# Tuning a nanobody against a bacterial ABM domain

The target was a bacterial ABM domain-containing protein, and the binder a 112-residue nanobody. All structures and outcomes here were computed, and none was measured in an assay.

Target sequence: MSIWVILKSQVKSEKYDDLMGFLEKNLPRVRSFPGCFGVSVQRSSDDRTMLFQERWLSRSHHESYLESISQNGVMEALAGFLEKPPEILYLEDVDI

Starting nanobody: EVQLVESGGGLVQAGGSLRLSCVASGINRKRIYIAWYRQPPGNERDWVATIILGARWYADSVKGRFTVSRDNAKNTLYLQMNSLEPEDTATYYCWDNYEDIWGQGTLVTVSS

Predicted structure:
Amino acid sequence: MSIWVILKSQVKSEKYDDLMGFLEKNLPRVRSFPGCFGVSVQRSSDDRTMLFQERWLSRSHHESYLESISQNGVMEALAGFLEKPPEILYLEDVDI
Amino acid sequence: EVQLVESGGGLVQAGGSLRLSCVASGINRKRIYIAWYRQPPGNERDWVATIILGARWYADSVKGRFTVSRDNAKNTLYLQMNSLEPEDTATYYCWDNYEDIWGQGTLVTVSS
Repeated sequence: MSIWVILKSQVKSEKYDDLMGFLEKNLPRVRSFPGCFGVSVQRSSDDRTMLFQERWLSRSHHESYLESISQNGVMEALAGFLEKPPEILYLEDVDI
Repeated sequence: EVQLVESGGGLVQAGGSLRLSCVASGINRKRIYIAWYRQPPGNERDWVATIILGARWYADSVKGRFTVSRDNAKNTLYLQMNSLEPEDTATYYCWDNYEDIWGQGTLVTVSS
């Protein structure tokens, strides 16, 4: 069963616009990564919280993506925009 | 079952160093996202440091003084604490994101 992956990030003061430019370049790569069904992005009104709602074939596919970006420098670059590591949740649909 | 056990805490003089260890048991999958937190006496638990694969993250209050690392063969997370200050006094906890579990904590006391 496919899963939701939710990333909640706290964006460094005054880094929001730079992060947007970074994401415009990098989101197509995650959207095309094996097992990714989609990524949507939301922000809080003060631009300090950013939420990534992602649909993946499995947790293992998302973990493979994380390994890929840890090896090519993208994870380090992303870290430069964030106050702290993102919260990452792996969630299943509830049939109600 | 899955457990995290911290050790290495103790009493140290300001300016000193300690290395904390967190040994995980009952986990037979790769550990991707693991962290240290601390709880000063009478206060809430604060984030200290995190490892996500090769990326390391530090709270501003510990940057340059603390280093997080791990030994995958021993399933152990480390926190090297240098240039300790009295404000570093706390119970230190490790946390595993996948299992969403905490250790029992190890007390660090930094005397002036």

Residues are numbered sequentially along each chain, without an antibody numbering scheme.

The nanobody's CDR2 lay against a helical patch of the target, including Leu66, Ser70, Met75 and Ala79. CDR1 reached the target's Glu63, Glu67 and Pro86, CDR3 met its Arg59 and Ile88, and framework Trp47 rested on its Lys84 and Pro85. Each round altered the parent sequence, meaning the best nanobody so far.

## Round 1: Ile52Lys

Ile52, in CDR2, rested against the target's Met75. For this binder, Ile52Lys was predicted to hinder binding severely. No reliable pose emerged, perhaps because a charge is costly to bury beside methionine.

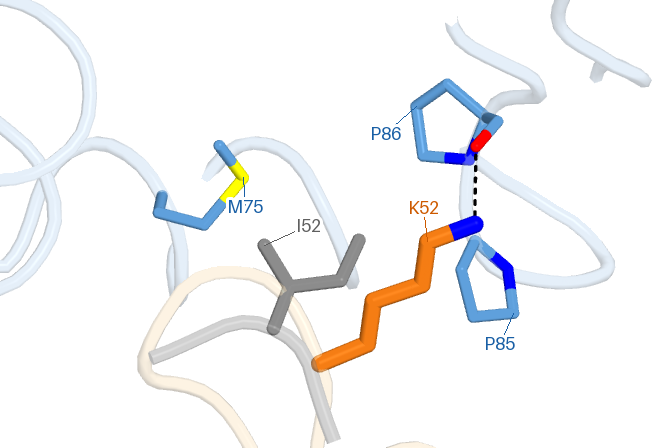
Ile52Lys near target Met75, Pro85 and Pro86, with the old side chain gray, the new one orange and target residues blue. Throughout, dashed lines are the polar contacts of just the one model drawn; the discussion ignores those that don't recur across predictions.

## Round 2: Ile52Tyr + Leu53Arg + Gly54Tyr

In CDR2, Ile52 touched target Met75, Leu53 met Leu66, Glu67 and Ser70, and Gly54 grazed Ser70. In this model, the trio appeared to leave the binder much worse at binding. Its placement was uncertain. Three larger residues may have crowded the loop, though none could be blamed individually.

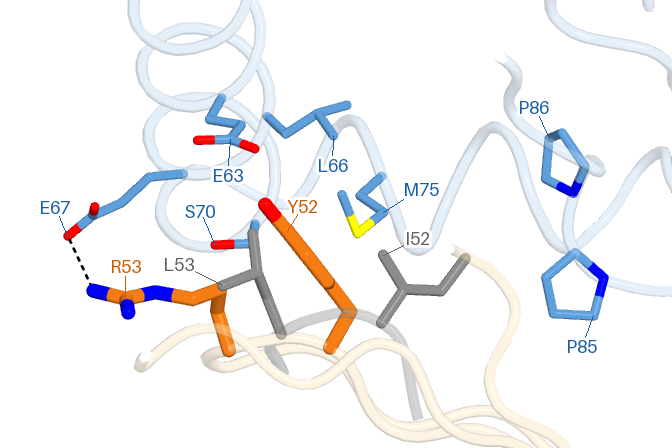
Ile52Tyr and Leu53Arg near target Leu66, Glu67, Ser70 and Met75.

## Round 3: Tyr33Asp

Tyr33, in CDR1, hydrogen-bonded to the backbone of target Pro86 and leaned on Pro86 and Ile88. The short version for Tyr33Asp: likely far worse binding. The complex had no dependable pose. Aspartate probably lacked both the reach for that bond and a ring to cover those nonpolar residues.

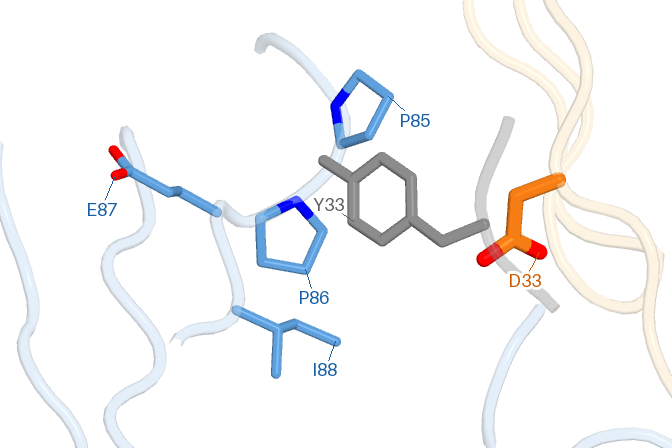
Tyr33Asp beside target Pro86 and Ile88.

## Round 4: Ile52Met

Ile52's partner was still target Met75. For this binder, Ile52Met was predicted to hinder binding. Methionine kept that contact and reached target Pro86 and Ile88, while the binder's Trp47 lost target Lys84 and its Leu53 lost Glu67. A longer side chain may have unsettled its neighbours.

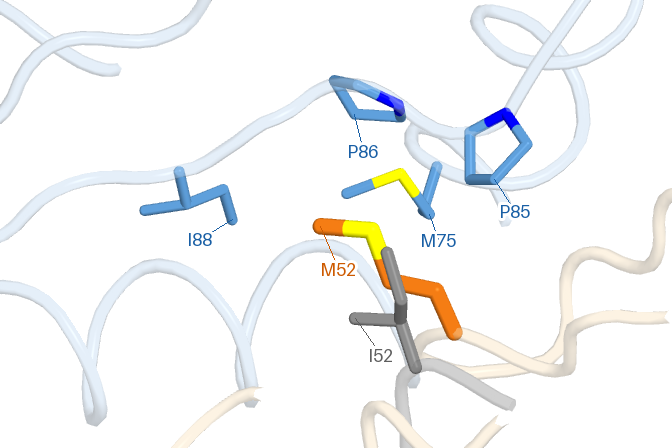
Ile52Met among target Met75, Pro86 and Ile88.

## Round 5: Tyr98Asp

Tyr98, in CDR3, lay against target Arg59. In this model, Tyr98Asp appeared to leave binding no better or worse. Aspartate formed a salt bridge with Arg59, which may only have offset the lost ring contact and the cost of shedding water.

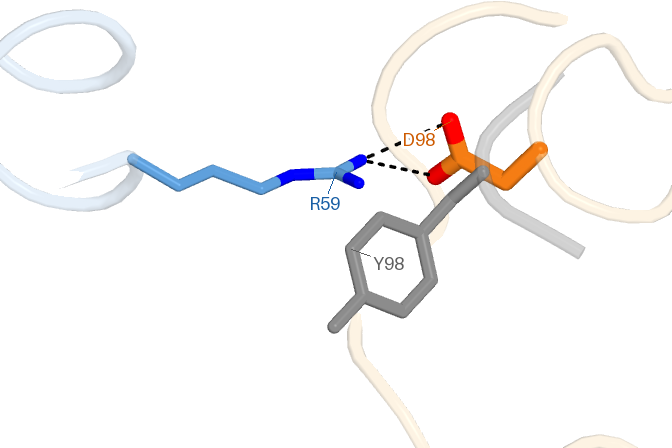
Tyr98Asp next to target Arg59.

## Round 6: Leu53Phe

Leu53 sat against Leu66, Glu67 and Ser70 on a target helix. The short version for Leu53Phe: likely better binding. Phenylalanine covered target Glu63, Leu66 and Glu67, while the binder's Ala55 picked up Ser70 and its Trp57 picked up Met75. The broad ring plausibly covered the helix more fully. This became the parent sequence.

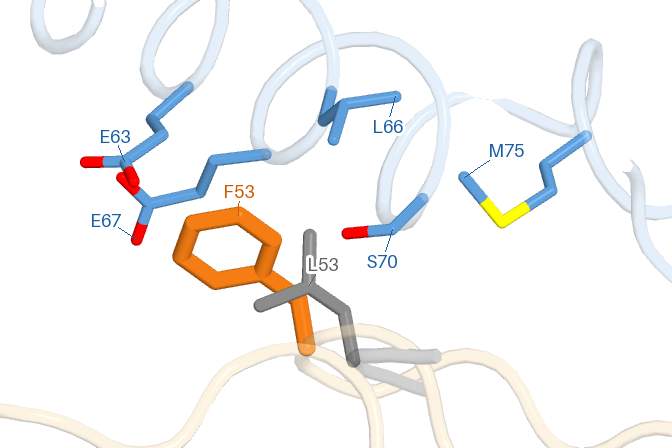
Leu53Phe against target Glu63, Leu66, Glu67 and Ser70.

## Round 7: Tyr98Lys

Tyr98 still leaned on target Arg59. For this binder, Tyr98Lys was predicted to be binding-neutral. Lysine touched Arg59 despite their like charges. With both charges tolerated, the position was probably exposed to water.

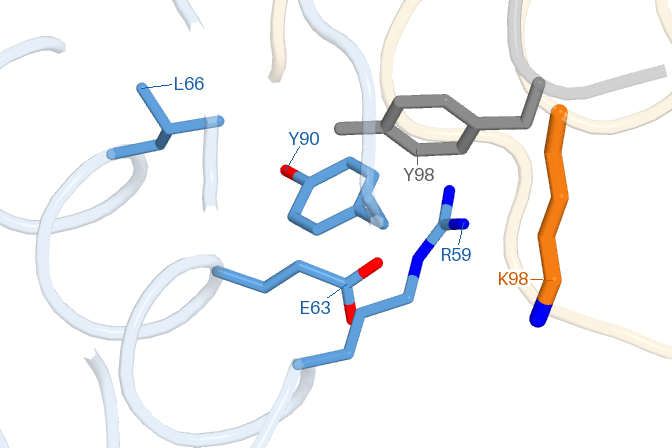
Tyr98Lys near target Arg59 and Tyr90.

## Round 8: Tyr33Glu + Phe53Leu + Asn97Asp

Tyr33 held target Pro86 and Ile88, Phe53 covered Glu63, Leu66 and Glu67, and CDR3's Asn97 hydrogen-bonded to the Ile88 backbone. In this model, the combination appeared to leave the binder worse at binding.

The pose shifted. Glu33 had no stable partner, Leu53 met target Leu66, Glu67, Ser70 and Met75, and Asp97 traded its backbone bond for a salt bridge with Arg59. Losing both rings could explain the decline, given rounds 3 and 6.

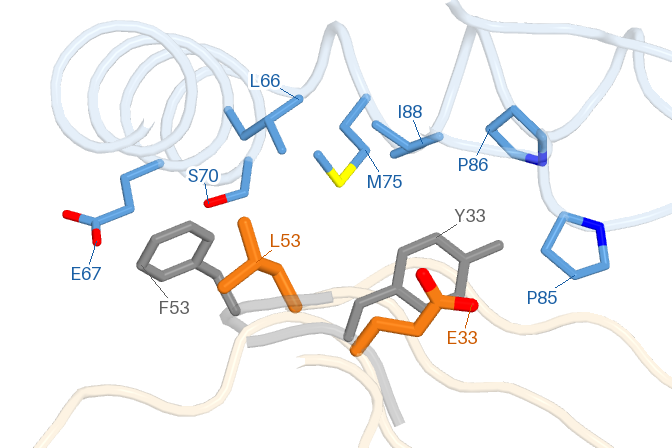
Phe53Leu and Tyr33Glu near target Leu66, Glu67, Pro86 and Ile88.

## Round 9: Thr50Pro

Thr50, in CDR2, touched target Pro85. The short version for Thr50Pro: likely worse binding. Proline kept the contact, so the contacts did not explain the loss. Its rigid backbone may have strained the nanobody's strand.

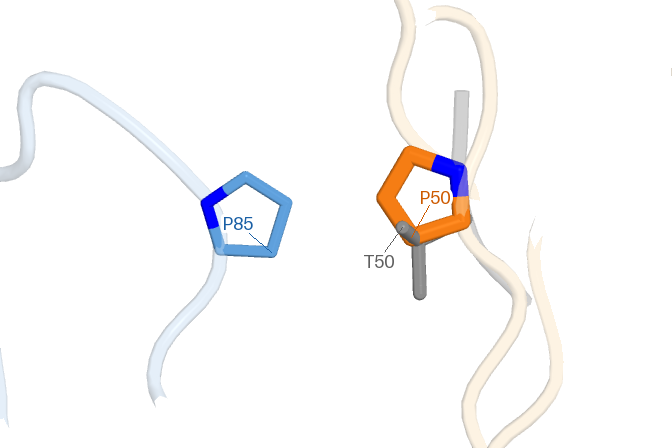
Thr50Pro beside target Pro85.

## Round 10: Tyr98Asn

Tyr98 again began against target Arg59. For this binder, Tyr98Asn was predicted to be binding-neutral. Asparagine only brushed Arg59, suggesting that this contact contributed little.

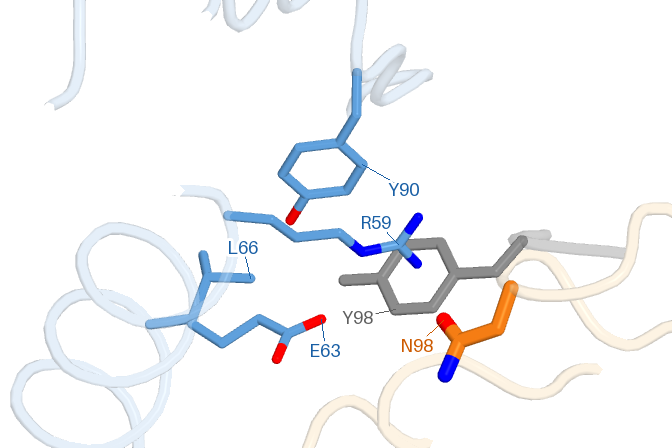
Tyr98Asn near target Arg59 and Tyr90.

## Round 11: Arg29Ile + Ile52Leu + Asn97Ser

CDR1's Arg29 sat near the like-charged target Arg59, Ile52 touched Met75, and Asn97 bonded to the Ile88 backbone. In this model, the set appeared to leave the binder far worse at binding.

Ile29 made no lasting contact, Leu52 moved from target Met75 to Ile88, and Ser97 lost the backbone bond. The binder's Ile32 also left target Glu63. These losses probably added up, though their shares were unknown.

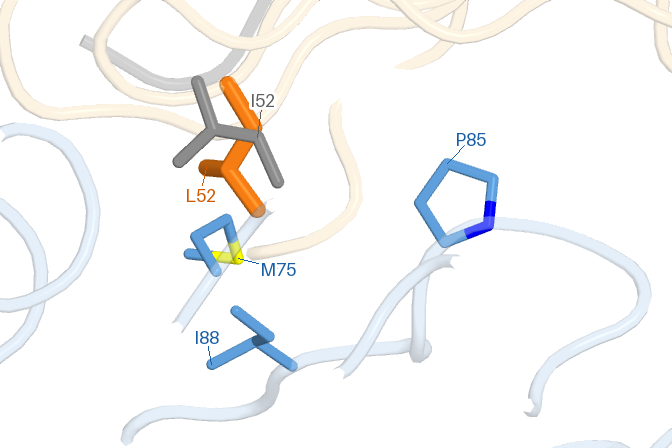
Ile52Leu near target Met75, Pro85 and Ile88.

## Round 12: Tyr33Trp + Thr50Arg + Trp57Ile

Tyr33 held target Pro86 and Ile88, Thr50 touched Pro85, and CDR2's Trp57 spanned Met75, Ala79, Leu82, Lys84, Pro85 and Pro86. The short version for these three: likely much worse binding. No trustworthy pose was found. A bulky charge facing Pro85 was one suspect, but it was not isolated.

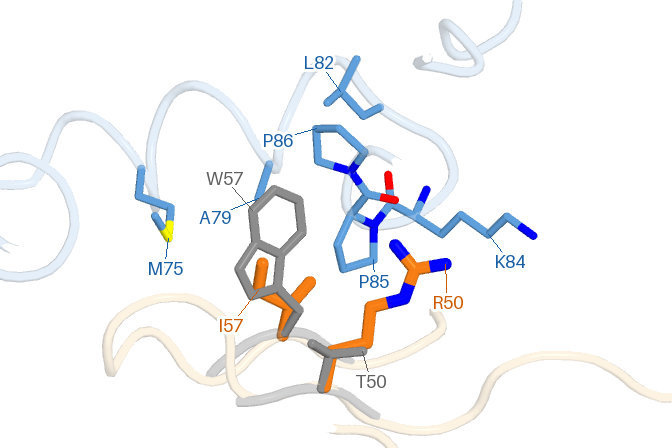
Trp57Ile and Thr50Arg, laid onto the earlier design's pose, near target Met75, Ala79 and Pro85.

## Round 13: Tyr33Trp

Tyr33's hydroxyl offered a hydrogen bond to the target's Pro86 backbone. For this binder, Tyr33Trp alone was predicted to hinder binding. Tryptophan touched target Leu66 and Ile88 but lost that bond. CDR1 rearranged, with Arg31 gaining a salt bridge to target Glu67 and Ile32 leaving Glu63. The site seemed to need tyrosine's particular reach and hydroxyl.

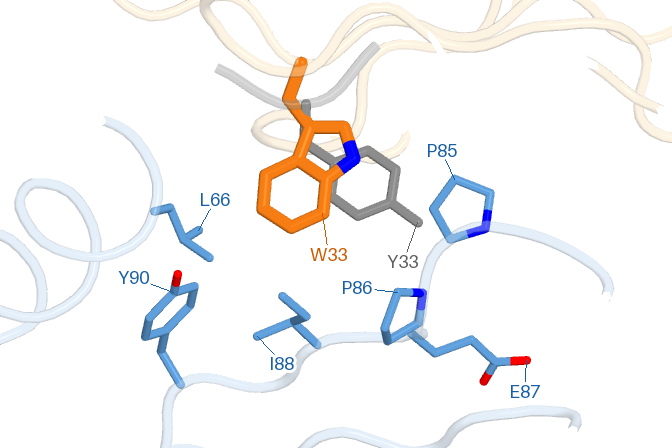
Tyr33Trp among target Leu66, Pro86 and Ile88.

## Round 14: Ile52Phe

Ile52 remained against target Met75. In this model, Ile52Phe appeared to leave the binder worse at binding. The ring added target Pro85, Pro86 and Ile88, but the binder's Tyr33, Phe53 and Ala55 lost Ile88, Glu67 and Ser70, respectively. As with methionine, extra reach apparently came at the neighbours' expense.

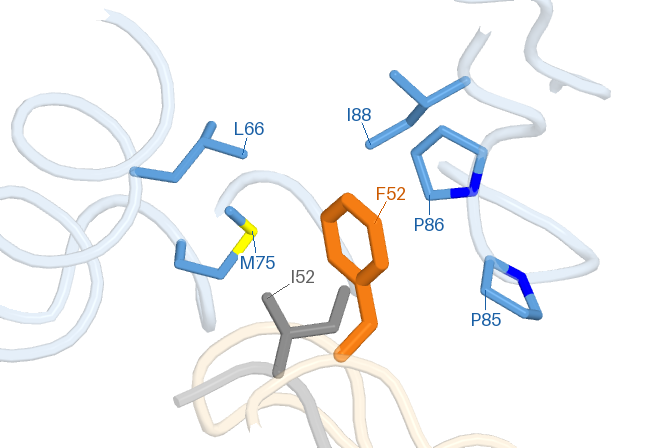
Ile52Phe among target Met75, Pro85, Pro86 and Ile88.

## Round 15: Lys30Asp + Gly54Ser + Asn97His

In the parent sequence, CDR1's Lys30 only skimmed target Glu67, Gly54 grazed Ser70, and Asn97 bonded to the Ile88 backbone. The short version for this trio: likely better binding.

Asp30 had no steady partner. Ser54 settled against target Ser70 with a backbone hydrogen bond, and His97 kept the Ile88 bond while resting on Glu87 and Ile88. Either closer fit could have helped, but none of the substitutions was tried alone. All three entered the parent sequence.

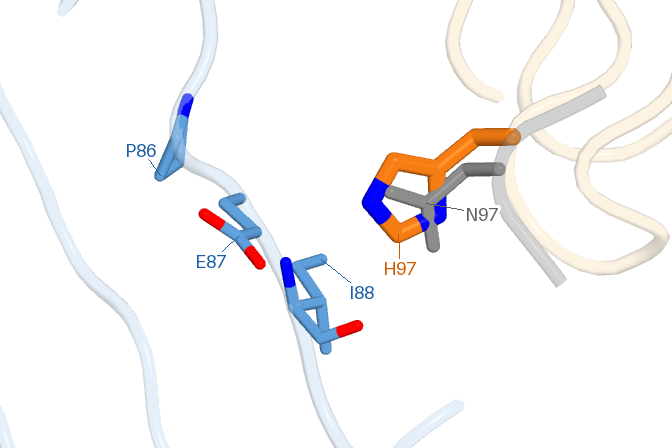
Asn97His beside target Pro86, Glu87 and Ile88.

## Round 16: Trp57Leu

Trp57 stretched from target Met75 and Ala79 to Leu82, Lys84, Pro85 and Pro86. For this binder, Trp57Leu was predicted to help binding. Leucine touched a tighter patch of target Met75, Glu76, Ala79 and Pro85. A smaller nonpolar group may have fitted more comfortably between helix and loop. It was carried forward.

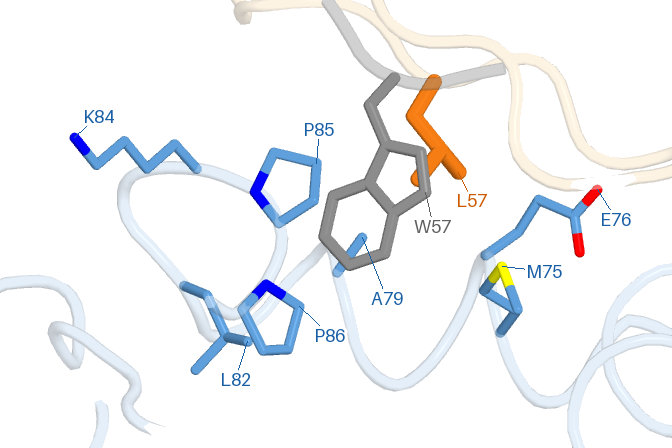
Trp57Leu near target Met75, Glu76, Ala79 and Pro85.

## Round 17: Leu57Gly

Leu57 nestled against target Met75, Glu76, Ala79 and Pro85. In this model, Leu57Gly appeared to leave the binder far worse at binding. Glycine made no persistent contact, probably leaving bare a patch that both leucine and tryptophan had covered.

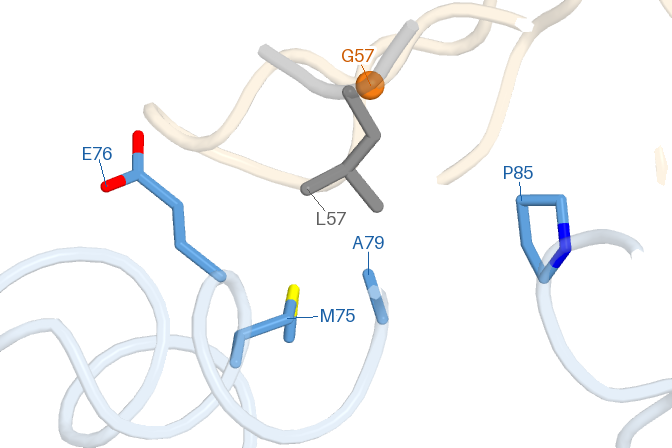
Leu57Gly near target Met75, Glu76, Ala79 and Pro85.

## The final design

The best design came from round 16 and carried Lys30Asp + Leu53Phe + Gly54Ser + Trp57Leu + Asn97His. Its interface was modelled with confidence, and it was predicted to bind far better than the starting nanobody.

Final nanobody: EVQLVESGGGLVQAGGSLRLSCVASGINRDRIYIAWYRQPPGNERDWVATIIFSARLYADSVKGRFTVSRDNAKNTLYLQMNSLEPEDTATYYCWDHYEDIWGQGTLVTVSS

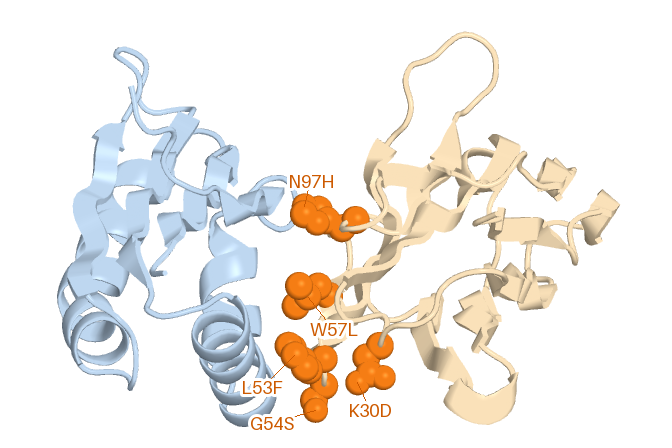
The final complex, with the target pale blue, the binder pale orange and side chains that differ from the start as orange spheres.

## What this target wants

The predictions favored well-fitted nonpolar side chains in CDR2: isoleucine at binder position 52 against target Met75, phenylalanine at 53 over Glu63, Leu66 and Glu67, and leucine at 57 between Met75, Ala79 and Pro85. Threonine at 50 was preferred to proline beside target Pro85.

They also favored hydrogen bonds to the target's backbone, from the binder's Tyr33 to Pro86 and from position 97 to Ile88. His97 and Ser54 were supported only as a group with Asp30. Position 98 tolerated acidic, basic and neutral replacements, and its salt bridge to target Arg59 brought no predicted gain.

The predictions argued against charge or extra length at binder position 52, replacing Tyr33, and stripping the side chain from 57. Touching more of the target was no guarantee of better predicted binding, especially when neighbouring residues lost their hold.